# Side-chain replacements in a minibinder for a response regulator

The target, a two-component system response regulator from Burkholderiales: MPSALAADSPAPPRLRVLVVDDHPRIREPLAAFLRRQGLEVHTAGDARSVPALLQMHRFDAVVLDVMLPDGDGSRLCPQLQAEHGVPVLLLTARSAIDDRIRGLEQGADDYVTKPFDPRELLARIRAVVRRRQHPGGARPAPVTERTTLGHAQRCFVFAGWRFDAARASLRSPSGALRQLAHTEARLLEVLLHHANTVLSRDQLLDLTRTQGRQGDAAFDRTIDRQISRLRARLQAPEEADAPLLLLTVRGGGYALMASVERVDPARGAACAESAAGPHA

The starting binder, 63 residues long: MTREEKEKELREKLDKYFKDADLSSQERVQIVLLLFFYYFPDDSDSSEGQKIPNKAAEDFISN

Predicted complex (target, then binder):
């Protein structure tokens, strides 16, 4: 029945989201992306505007930059949750451990490090909304969480690839299996933990260290070589149609750009724990 | 909108956003990601022409 179906049925309500970020060259295209994905998006450029907006509208989620011109945006989290019951996602610049501790202390529902894949942000918005509808459900770990507590969860899915860090084993979207050198596997694991974040050569050296050494210029040249080798693995000829995942950023370093999911290797890919949601 | 129109608009917006701007590398990547996935939200558009989705953005990232 093609003709007047939309006019005759109530559409499901759109999610209404408030985006708080003072950087208009980020805020504007983020709002545009989310609106094109079907969200109703309102924006604010500072923290002081937010309480009035929440009085005027019911929002399903707030996306909140920590760095605002009138202070630390995360200070709003307790008030927003206590007075309005709205889930809050923080946009932060750095550091998985410090940001996680601060987020827990401030009551944020999730956080995302910049730069982010906007499709991942959308998925996380939807996840925090679902979590509010089903309190006590499992909460996904941030993608920036270190691997020390999650050794059994050192498997990653990204852009159709499957990576087992413990075995240094990489499977392509077409199913080709590759064995990585240990240094390549460690580098990929670090990039996946910090996906959608530009890491400088010094930062990559810090995060991949095996003996706690830092600042060695010869080690910097090794990082460039390892990046080059890893890029070649991700763009091998049998994967010629795969998107570019590992980017060189002029003046800054390297970024792996993908939505990343950490998976439990003991459950296996054939386990249907993530399949068959009635939601699909 | 055709693919060619999307690529033209993407390049025009990237030129505008980067013109006269003192942008960090992080900000450049973020802007490219936001604008690119606004026009090409489906990866299948990016994979059909091999490297078509990244061509308009290559001057702003990998240089």
């Amino acid at each position: 029945m093609p003709s007047a179906l939309a006019a005759d049925s109530p559409a499901p309500p759109r999610l209404r989201v408030l985006v708080v970020d003072d950087h208009p060259r980020i805020r504007e295209p983020l709002a545009a992306f989310l609106r094109r994905q079907g969200l109703e998006v309102h924006t604010a450029g500072d923290a002081r505007s937010v309480p009035a907006l929440l009085q005027m509208h019911r929002f399903d989620a707030v996306v909140l930059d920590v760095m605002l011109p009138d202070g630390d945006g995360s200070r709003l989290c307790p008030q927003l949750q206590a007075e309005h019951g709205v889930p809050v996602l923080l946009l932060t610049a750095r550091s998985a451990i410090d940001d996680r501790i601060r987020g827990l202390e401030q009551g944020a529902d999730d956080y995302v490090t910049k730069p982010f894949d906007p499709r991942e942000l959308l998925a996380r918005i939807r996840a925090v909304v679902r979590r509010r509808q089903h309190p006590g459900g499992a909460r996904p770990a941030p993608v920036t969480e270190r691997t020390t507590l999650g050794h059994a969860q050192r498997c990653f899915v990204f852009a159709g690839w499957r990576f087992d860090a413990a075995r240094a084993s990489l499977r392509s979207p077409s199913g080709a299996l590759r064995q990585l050198a240990h240094t390549e596997a460690r580098l990929l694991e670090v990039l996946l933990h910090h996906a959608n974040t530009v890491l400088s050569r010094d930062q990559l050296l810090d995060l991949t260290r095996t003996q706690g050494r830092q600042g060695d210029a010869a080690f910097d040249r090794t990082i460039d070589r390892q990046i080059s080798r890893l890029r070649a693995r991700l763009q091998a000829p049998e994967e010629a149609d795969a998107p570019l995942l590992l980017l060189t950023v002029r003046g800054g370093g390297y970024a792996l750009m993908a939505s990343v999911e950490r998976v439990d290797p003991a459950r296996g890919a054939a386990c249907a724990e993530s399949a068959a949601g009635p939601h699909a | 909108m055709t693919r060619e129109e999307k690529e033209k608009e993407l390049r025009e917006k990237l030129d505008k956003y980067f013109k006269d701007a003192d942008l960090s590398s992080q900000e450049r990547v973020q802007i490219v990601l936001l604008l690119f996935f606004y026009y090409f939200p489906d990866d299948s558009d990016s994979s059909e022409g091999q490297k078509i989705p990244n061509k308009a953005a290559e001057d702003f990232i990998s240089n």

The site includes a target helix bearing Arg25, Ile26, Pro29 and Phe33, the stretch from Pro115 to Arg119, and a region around Val198, Arg250 and Met257. The binder's second helix supplies most of the starting contacts.

All structures and binding outcomes here are computed, not measured. Each variant is built on, and compared with, the best design so far, called the template.

## Tyr17 to Leu, Leu34 to Tyr

Problem: Would this variant bind less well than the template?

Solution: Yes, far less well by prediction, with no reliable pose. In the template, Tyr17 lies against target Arg25 and Pro29, and Leu34 nestles among target Ile26, Pro29, Leu30 and Pro118. Tyrosine may be too bulky or polar for that pocket, though either replacement could be responsible.

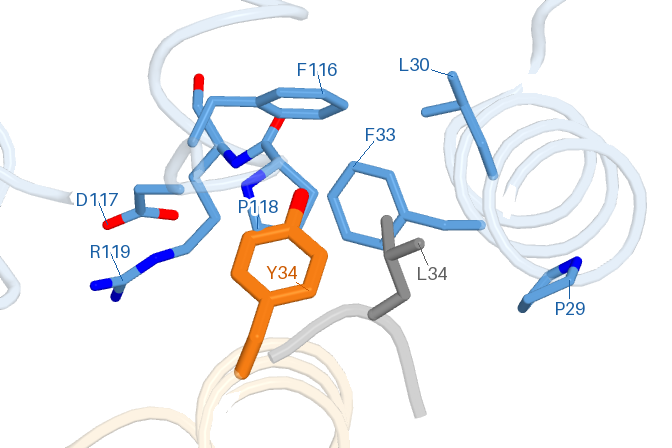
Leu34 to Tyr near target Pro29, Leu30 and Pro118, with the old side chain gray, the new one orange and target residues blue. Dashes in these pictures mark polar contacts in a single prediction; some don't hold up in repeat predictions, and the text doesn't count them.

## Ser44 to Ala, Ser47 to Ile, Glu58 to Gln

Problem: Does this variant bind more tightly or more loosely?

Solution: More tightly, the prediction says, and it becomes the template. None of the original residues holds a steady contact, and among the new ones only Ile47 grazes the target, at Ser228. Binder Phe37 picks up target Asp117, but these small changes leave the gain unexplained.

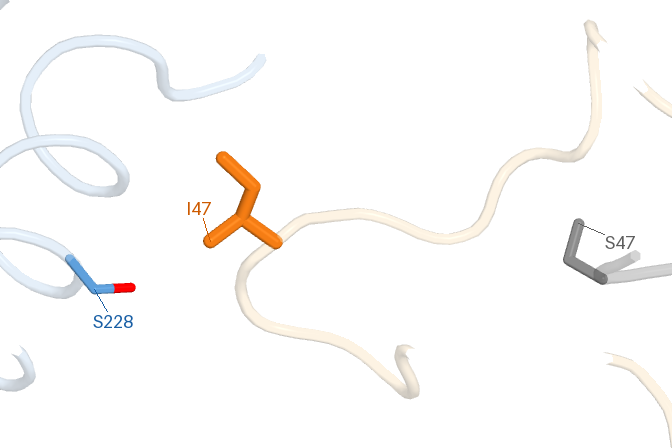
Ser47 to Ile beside target Ser228.

## Asp20 to Ser, Leu35 to Lys, Asp43 to His

Problem: What do these replacements do to the strength of the complex?

Solution: They are predicted to weaken it greatly, leaving no dependable pose. In the template, Asp20 brushes target Arg25, Leu35 covers target Pro29, and Asp43 makes a backbone hydrogen bond to target Arg119. Removing acids near arginines could hurt, as could placing a charge against proline's nonpolar ring.

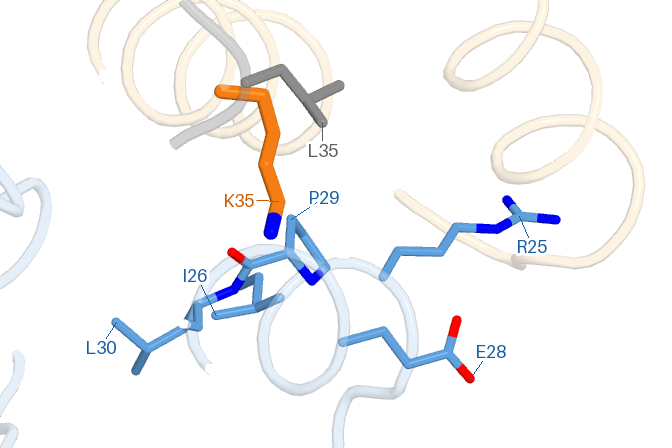
Leu35 to Lys near target Arg25, Glu28 and Pro29.

## Ile47 to Leu

Problem: Would the Leu47 variant bind less well than the template?

Solution: No, predicted binding is about the same, and Ile47 stays. The faint contact with target Ser228 disappears, as does the hydrogen bond from binder Tyr38 to target Arg36. This peripheral position seems to accept either isomer.

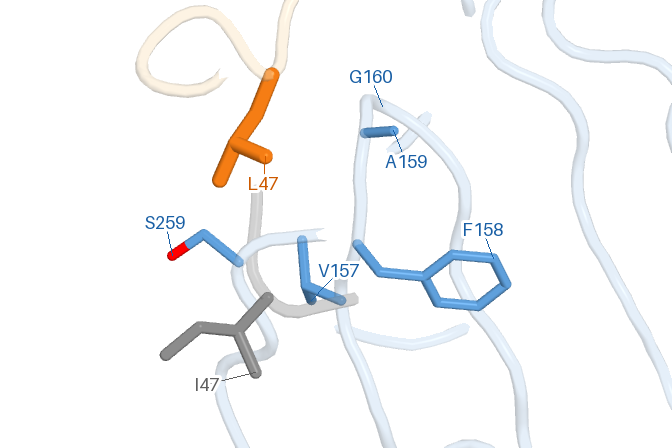
Ile47 to Leu near target Phe158, Ala159 and Ser259.

## Phe37 to Val

Problem: Is binding tighter or looser with valine here?

Solution: Much looser, as modelled. Valine still meets target Phe33, Pro118 and Arg119, but loses Asp117, and the binder shifts. A short, branched side chain probably cannot replace the phenyl ring's broad surface.

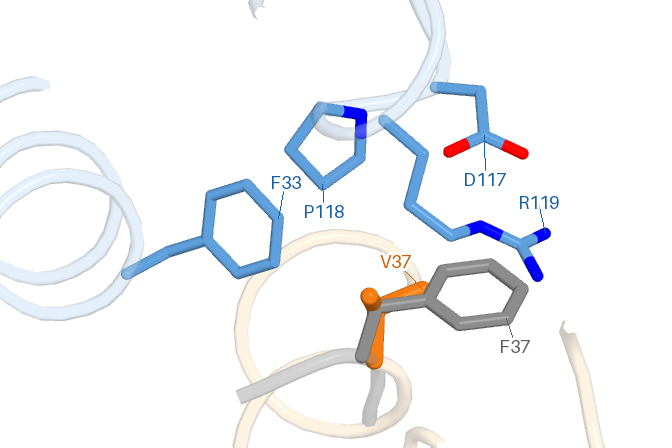
Phe37 to Val beside target Phe33, Asp117, Pro118 and Arg119.

## Glu27 to Asp, Leu33 to His, Tyr38 to Phe

Problem: How do these replacements affect the complex?

Solution: They weaken it sharply in the prediction, and no trustworthy pose emerges. In the template, Glu27 hydrogen-bonds to target His23, Leu33 skims target Pro115 through Pro118, and Tyr38 hydrogen-bonds to target Arg36. Aspartate shortens the reach, histidine adds polarity and phenylalanine lacks the hydroxyl; their effects cannot be separated.

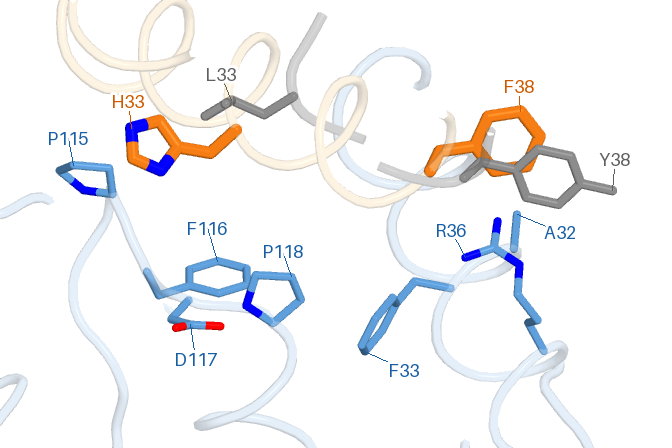
Tyr38 to Phe and Leu33 to His near target Ala32, Arg36, Phe116 and Pro118.

## Asp20 to Ala, Glu48 to Pro

Problem: Would this pair bind less well than the template?

Solution: Yes, computed binding is weaker. Position 20 still just reaches target Arg25, and position 48 has no steady contact either way. Binder Tyr17 loses its backbone hydrogen bond to Arg25. Removing a negative charge near that arginine may matter, or proline may disturb the binder's third helix.

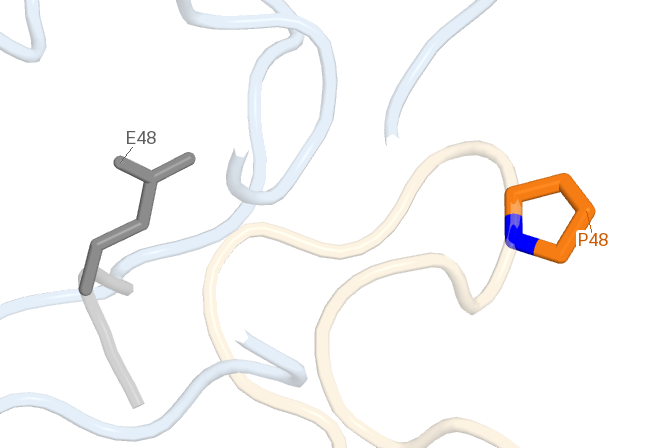
Glu48 to Pro, with no target residue close enough to draw.

## Ser25 to Pro, Ser62 to Ala

Problem: Does this pair tighten or loosen binding?

Solution: It is predicted to tighten it, and both replacements enter the template. Neither serine has a steady contact. Pro25 now rests against target Val198 and Gly252, while Ala62 forms a backbone-to-backbone hydrogen bond with target Arg250. Binder Gln26 also engages Val198. Proline often suits the start of a helix and here supplies nonpolar surface, but either replacement may drive the gain.

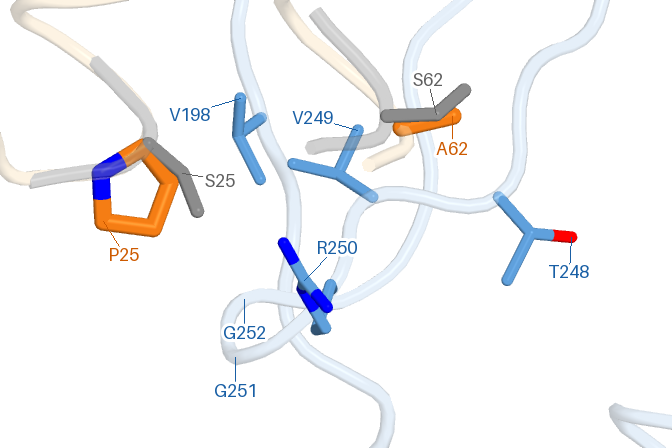
Ser25 to Pro and Ser62 to Ala near target Val198, Val249, Arg250 and Gly252.

## Pro53 to Met

Problem: What does methionine here do to the strength of the complex?

Solution: It strengthens the modelled complex and is carried forward. Proline has no steady contact, whereas Met53 reaches target Met257, which binder Leu33 gives up. Binder Gln50 gains hydrogen bonds to the target backbone at Met257 and Ser259. The flexible nonpolar chain plausibly fits this surface, and removing proline may also steady the third helix.

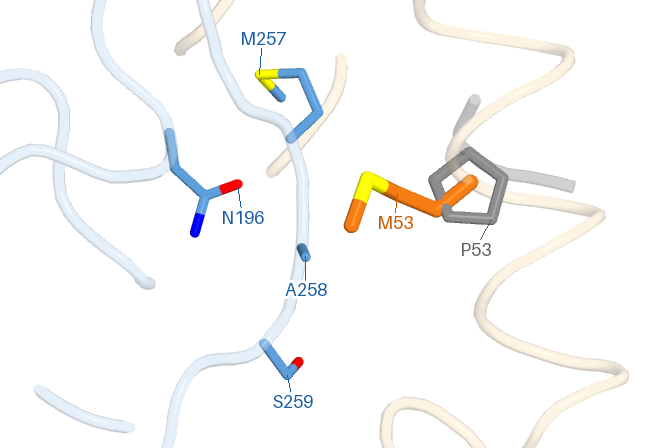
Pro53 to Met near target Asn196, Met257 and Ser259.

## Leu34 to Phe, Phe37 to Trp

Problem: Would this variant bind less well than the template?

Solution: Yes, far less well by prediction, and its placement is uncertain. Both original residues lie against target Pro118, and both replacements are larger. Crowding is a reasonable inference, consistent with the earlier variant carrying Tyr34.

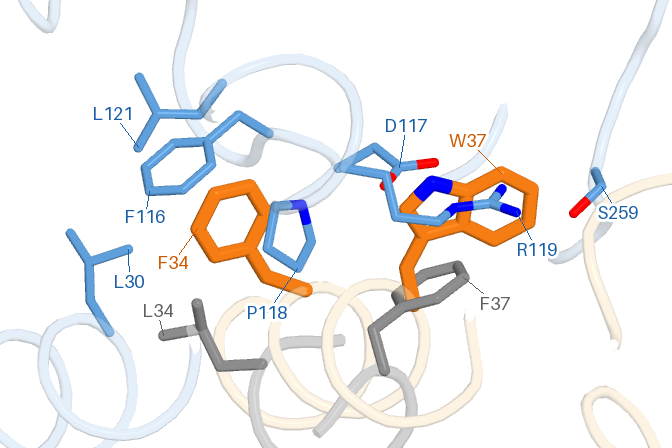
Leu34 to Phe and Phe37 to Trp near target Leu30, Phe116, Pro118 and Arg119.

## Leu23 to Tyr, Ile31 to Asn, Gln58 to Asn

Problem: Is this variant's hold tighter or looser?

Solution: Looser, the calculation suggests. Tyr23 makes fuller contact with target Arg25 than leucine does, but Asn31 only grazes the arginine that Ile31 presses against. Position 58 remains marginal. Binder Lys19 and Arg28 lose hydrogen bonds to target Arg25 and Arg250, respectively. Reduced nonpolar contact at position 31 may contribute.

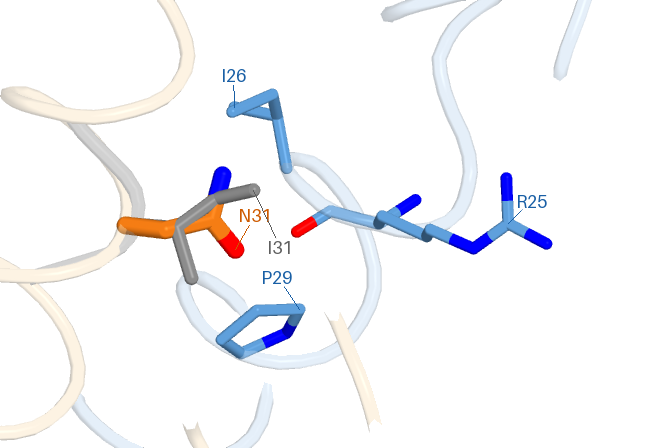
Ile31 to Asn beside target Arg25, Ile26 and Pro29.

## Glu27 to Asp, Phe37 to Asn, Ala62 to Ser

Problem: What happens to the strength of the complex?

Solution: Its predicted strength drops steeply, and the binder repositions. Asp27 trades target His23 for a salt bridge with target Arg36. Asn37 leaves the patch around target Phe33 and Pro118 for Arg25, and Ser62 bonds to target Thr248 instead of Arg250. The new polar contacts evidently do not compensate, and losing Phe37 is a likely factor, given the valine result.

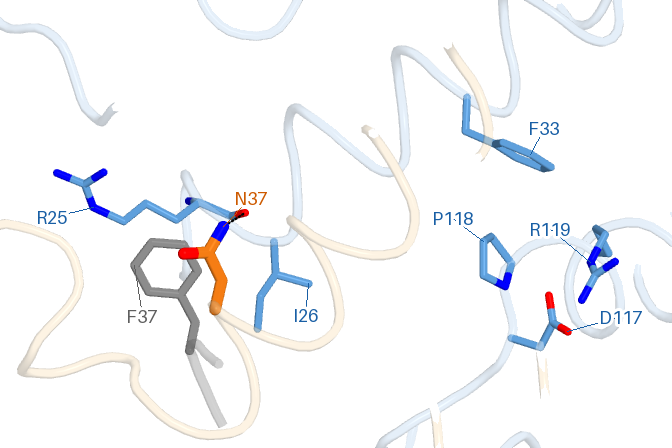
Phe37 to Asn, with target Arg25, Phe33, Pro118 and Arg119.

## Tyr39 to Trp, Gln50 to Met

Problem: Would these replacements leave the binder less effective than the template?

Solution: Yes, predicted binding is much weaker. Either ring at position 39 only brushes target Arg36. Met50 retains target Ala159 and Pro243, but loses Leu245, Ala258 and glutamine's hydrogen bonds to the backbone of Met257 and Ser259. The missing amide is a plausible cause, though it is not tested alone.

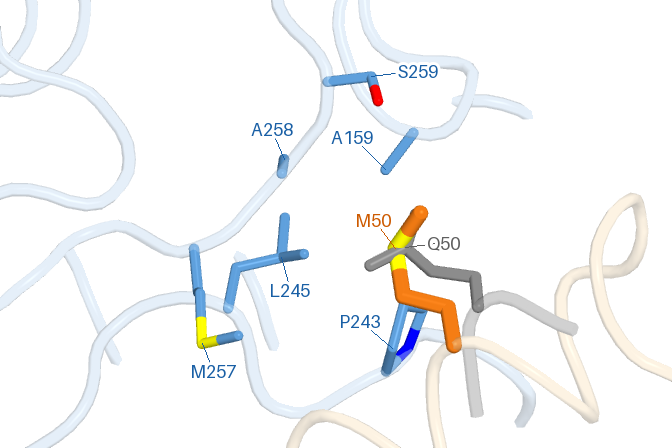
Gln50 to Met near target Ala159, Pro243, Met257 and Ser259.

## Leu34 to Ala

Problem: Does alanine here make binding tighter or looser?

Solution: Far looser, according to the prediction, which finds no convincing pose. Alanine probably leaves a gap among target Ile26, Pro29, Leu30 and Pro118. Since the variants with larger rings also fare badly, the pocket appears to favor leucine's size and shape.

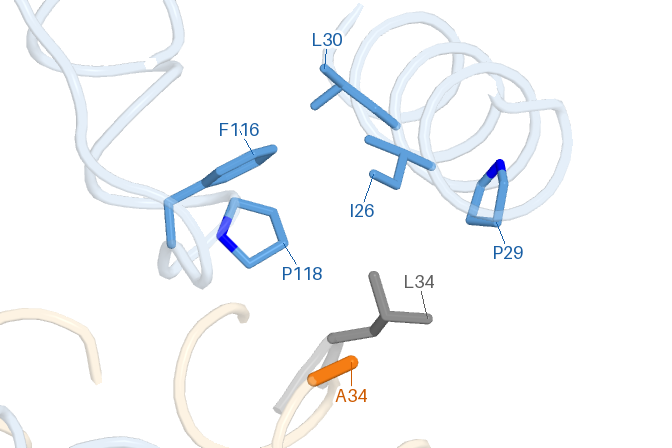
Leu34 to Ala among target Ile26, Pro29, Leu30 and Pro118.

## Pro25 to Thr, Leu33 to Phe, Tyr39 to Phe

Problem: What do these replacements do to the complex?

Solution: They weaken it greatly, as computed. Thr25 keeps proline's contacts with target Val198 and Val249, binder Phe33 meets target Asn196 and Met257 more fully than leucine does, and position 39 stays marginal. Elsewhere, binder Tyr17, Gln26 and Arg28 lose contacts with target Arg25, Pro115 and Arg250, respectively. The replaced residues' own contacts do not explain so large a decline.

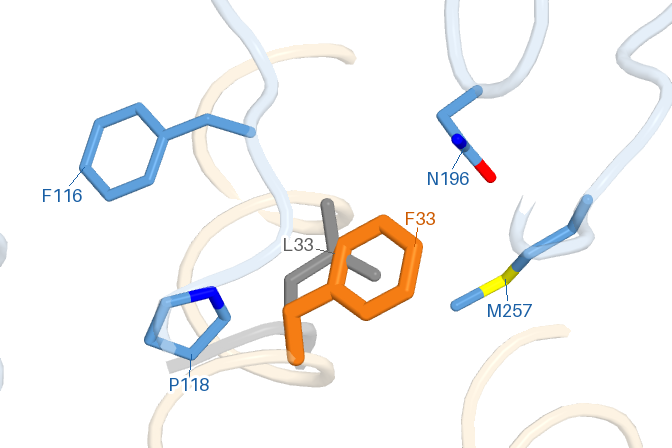
Leu33 to Phe near target Phe116, Pro118, Asn196 and Met257.

## The resulting design

The best design overall carries Ser25 to Pro, Ser44 to Ala, Ser47 to Ile, Pro53 to Met, Glu58 to Gln and Ser62 to Ala. It is predicted to bind far better than the starting binder, with a confidently modelled interface.

Its sequence: MTREEKEKELREKLDKYFKDADLSPQERVQIVLLLFFYYFPDDADSIEGQKIMNKAAQDFIAN

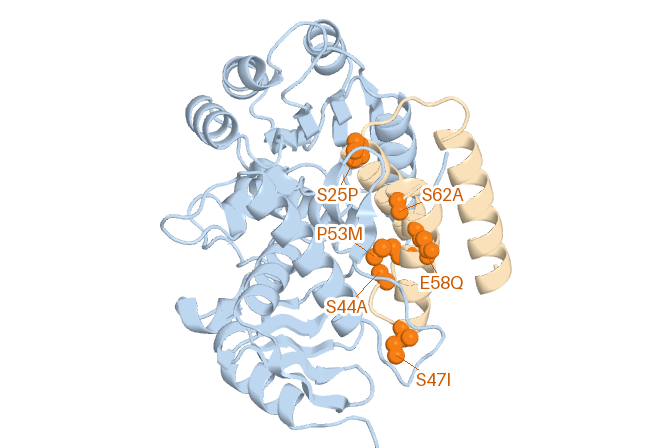
The whole complex, with the target pale blue, the binder pale orange and side chains that differ from the start as orange spheres.

## What this target wants

The predictions favor a closely fitted nonpolar core on the binder's second helix: leucine at 34 in the pocket by target Ile26, Leu30 and Pro118, and phenylalanine at 37 against target Phe33 and Pro118. They also favor methionine at 53, against target Met257.

Evidence from combined replacements is less certain. It supports proline at binder position 25 by target Val198, alanine at 62 by target Arg250, and nonpolar side chains at 31 and 35. It also supports hydrogen bonding from binder Glu27 to target His23, and from binder Gln50 to the target backbone.

The predictions argue against shrinking binder residues 34 or 37 and, more tentatively, against enlarging them, making their nonpolar neighbors polar, or removing the amide at 50.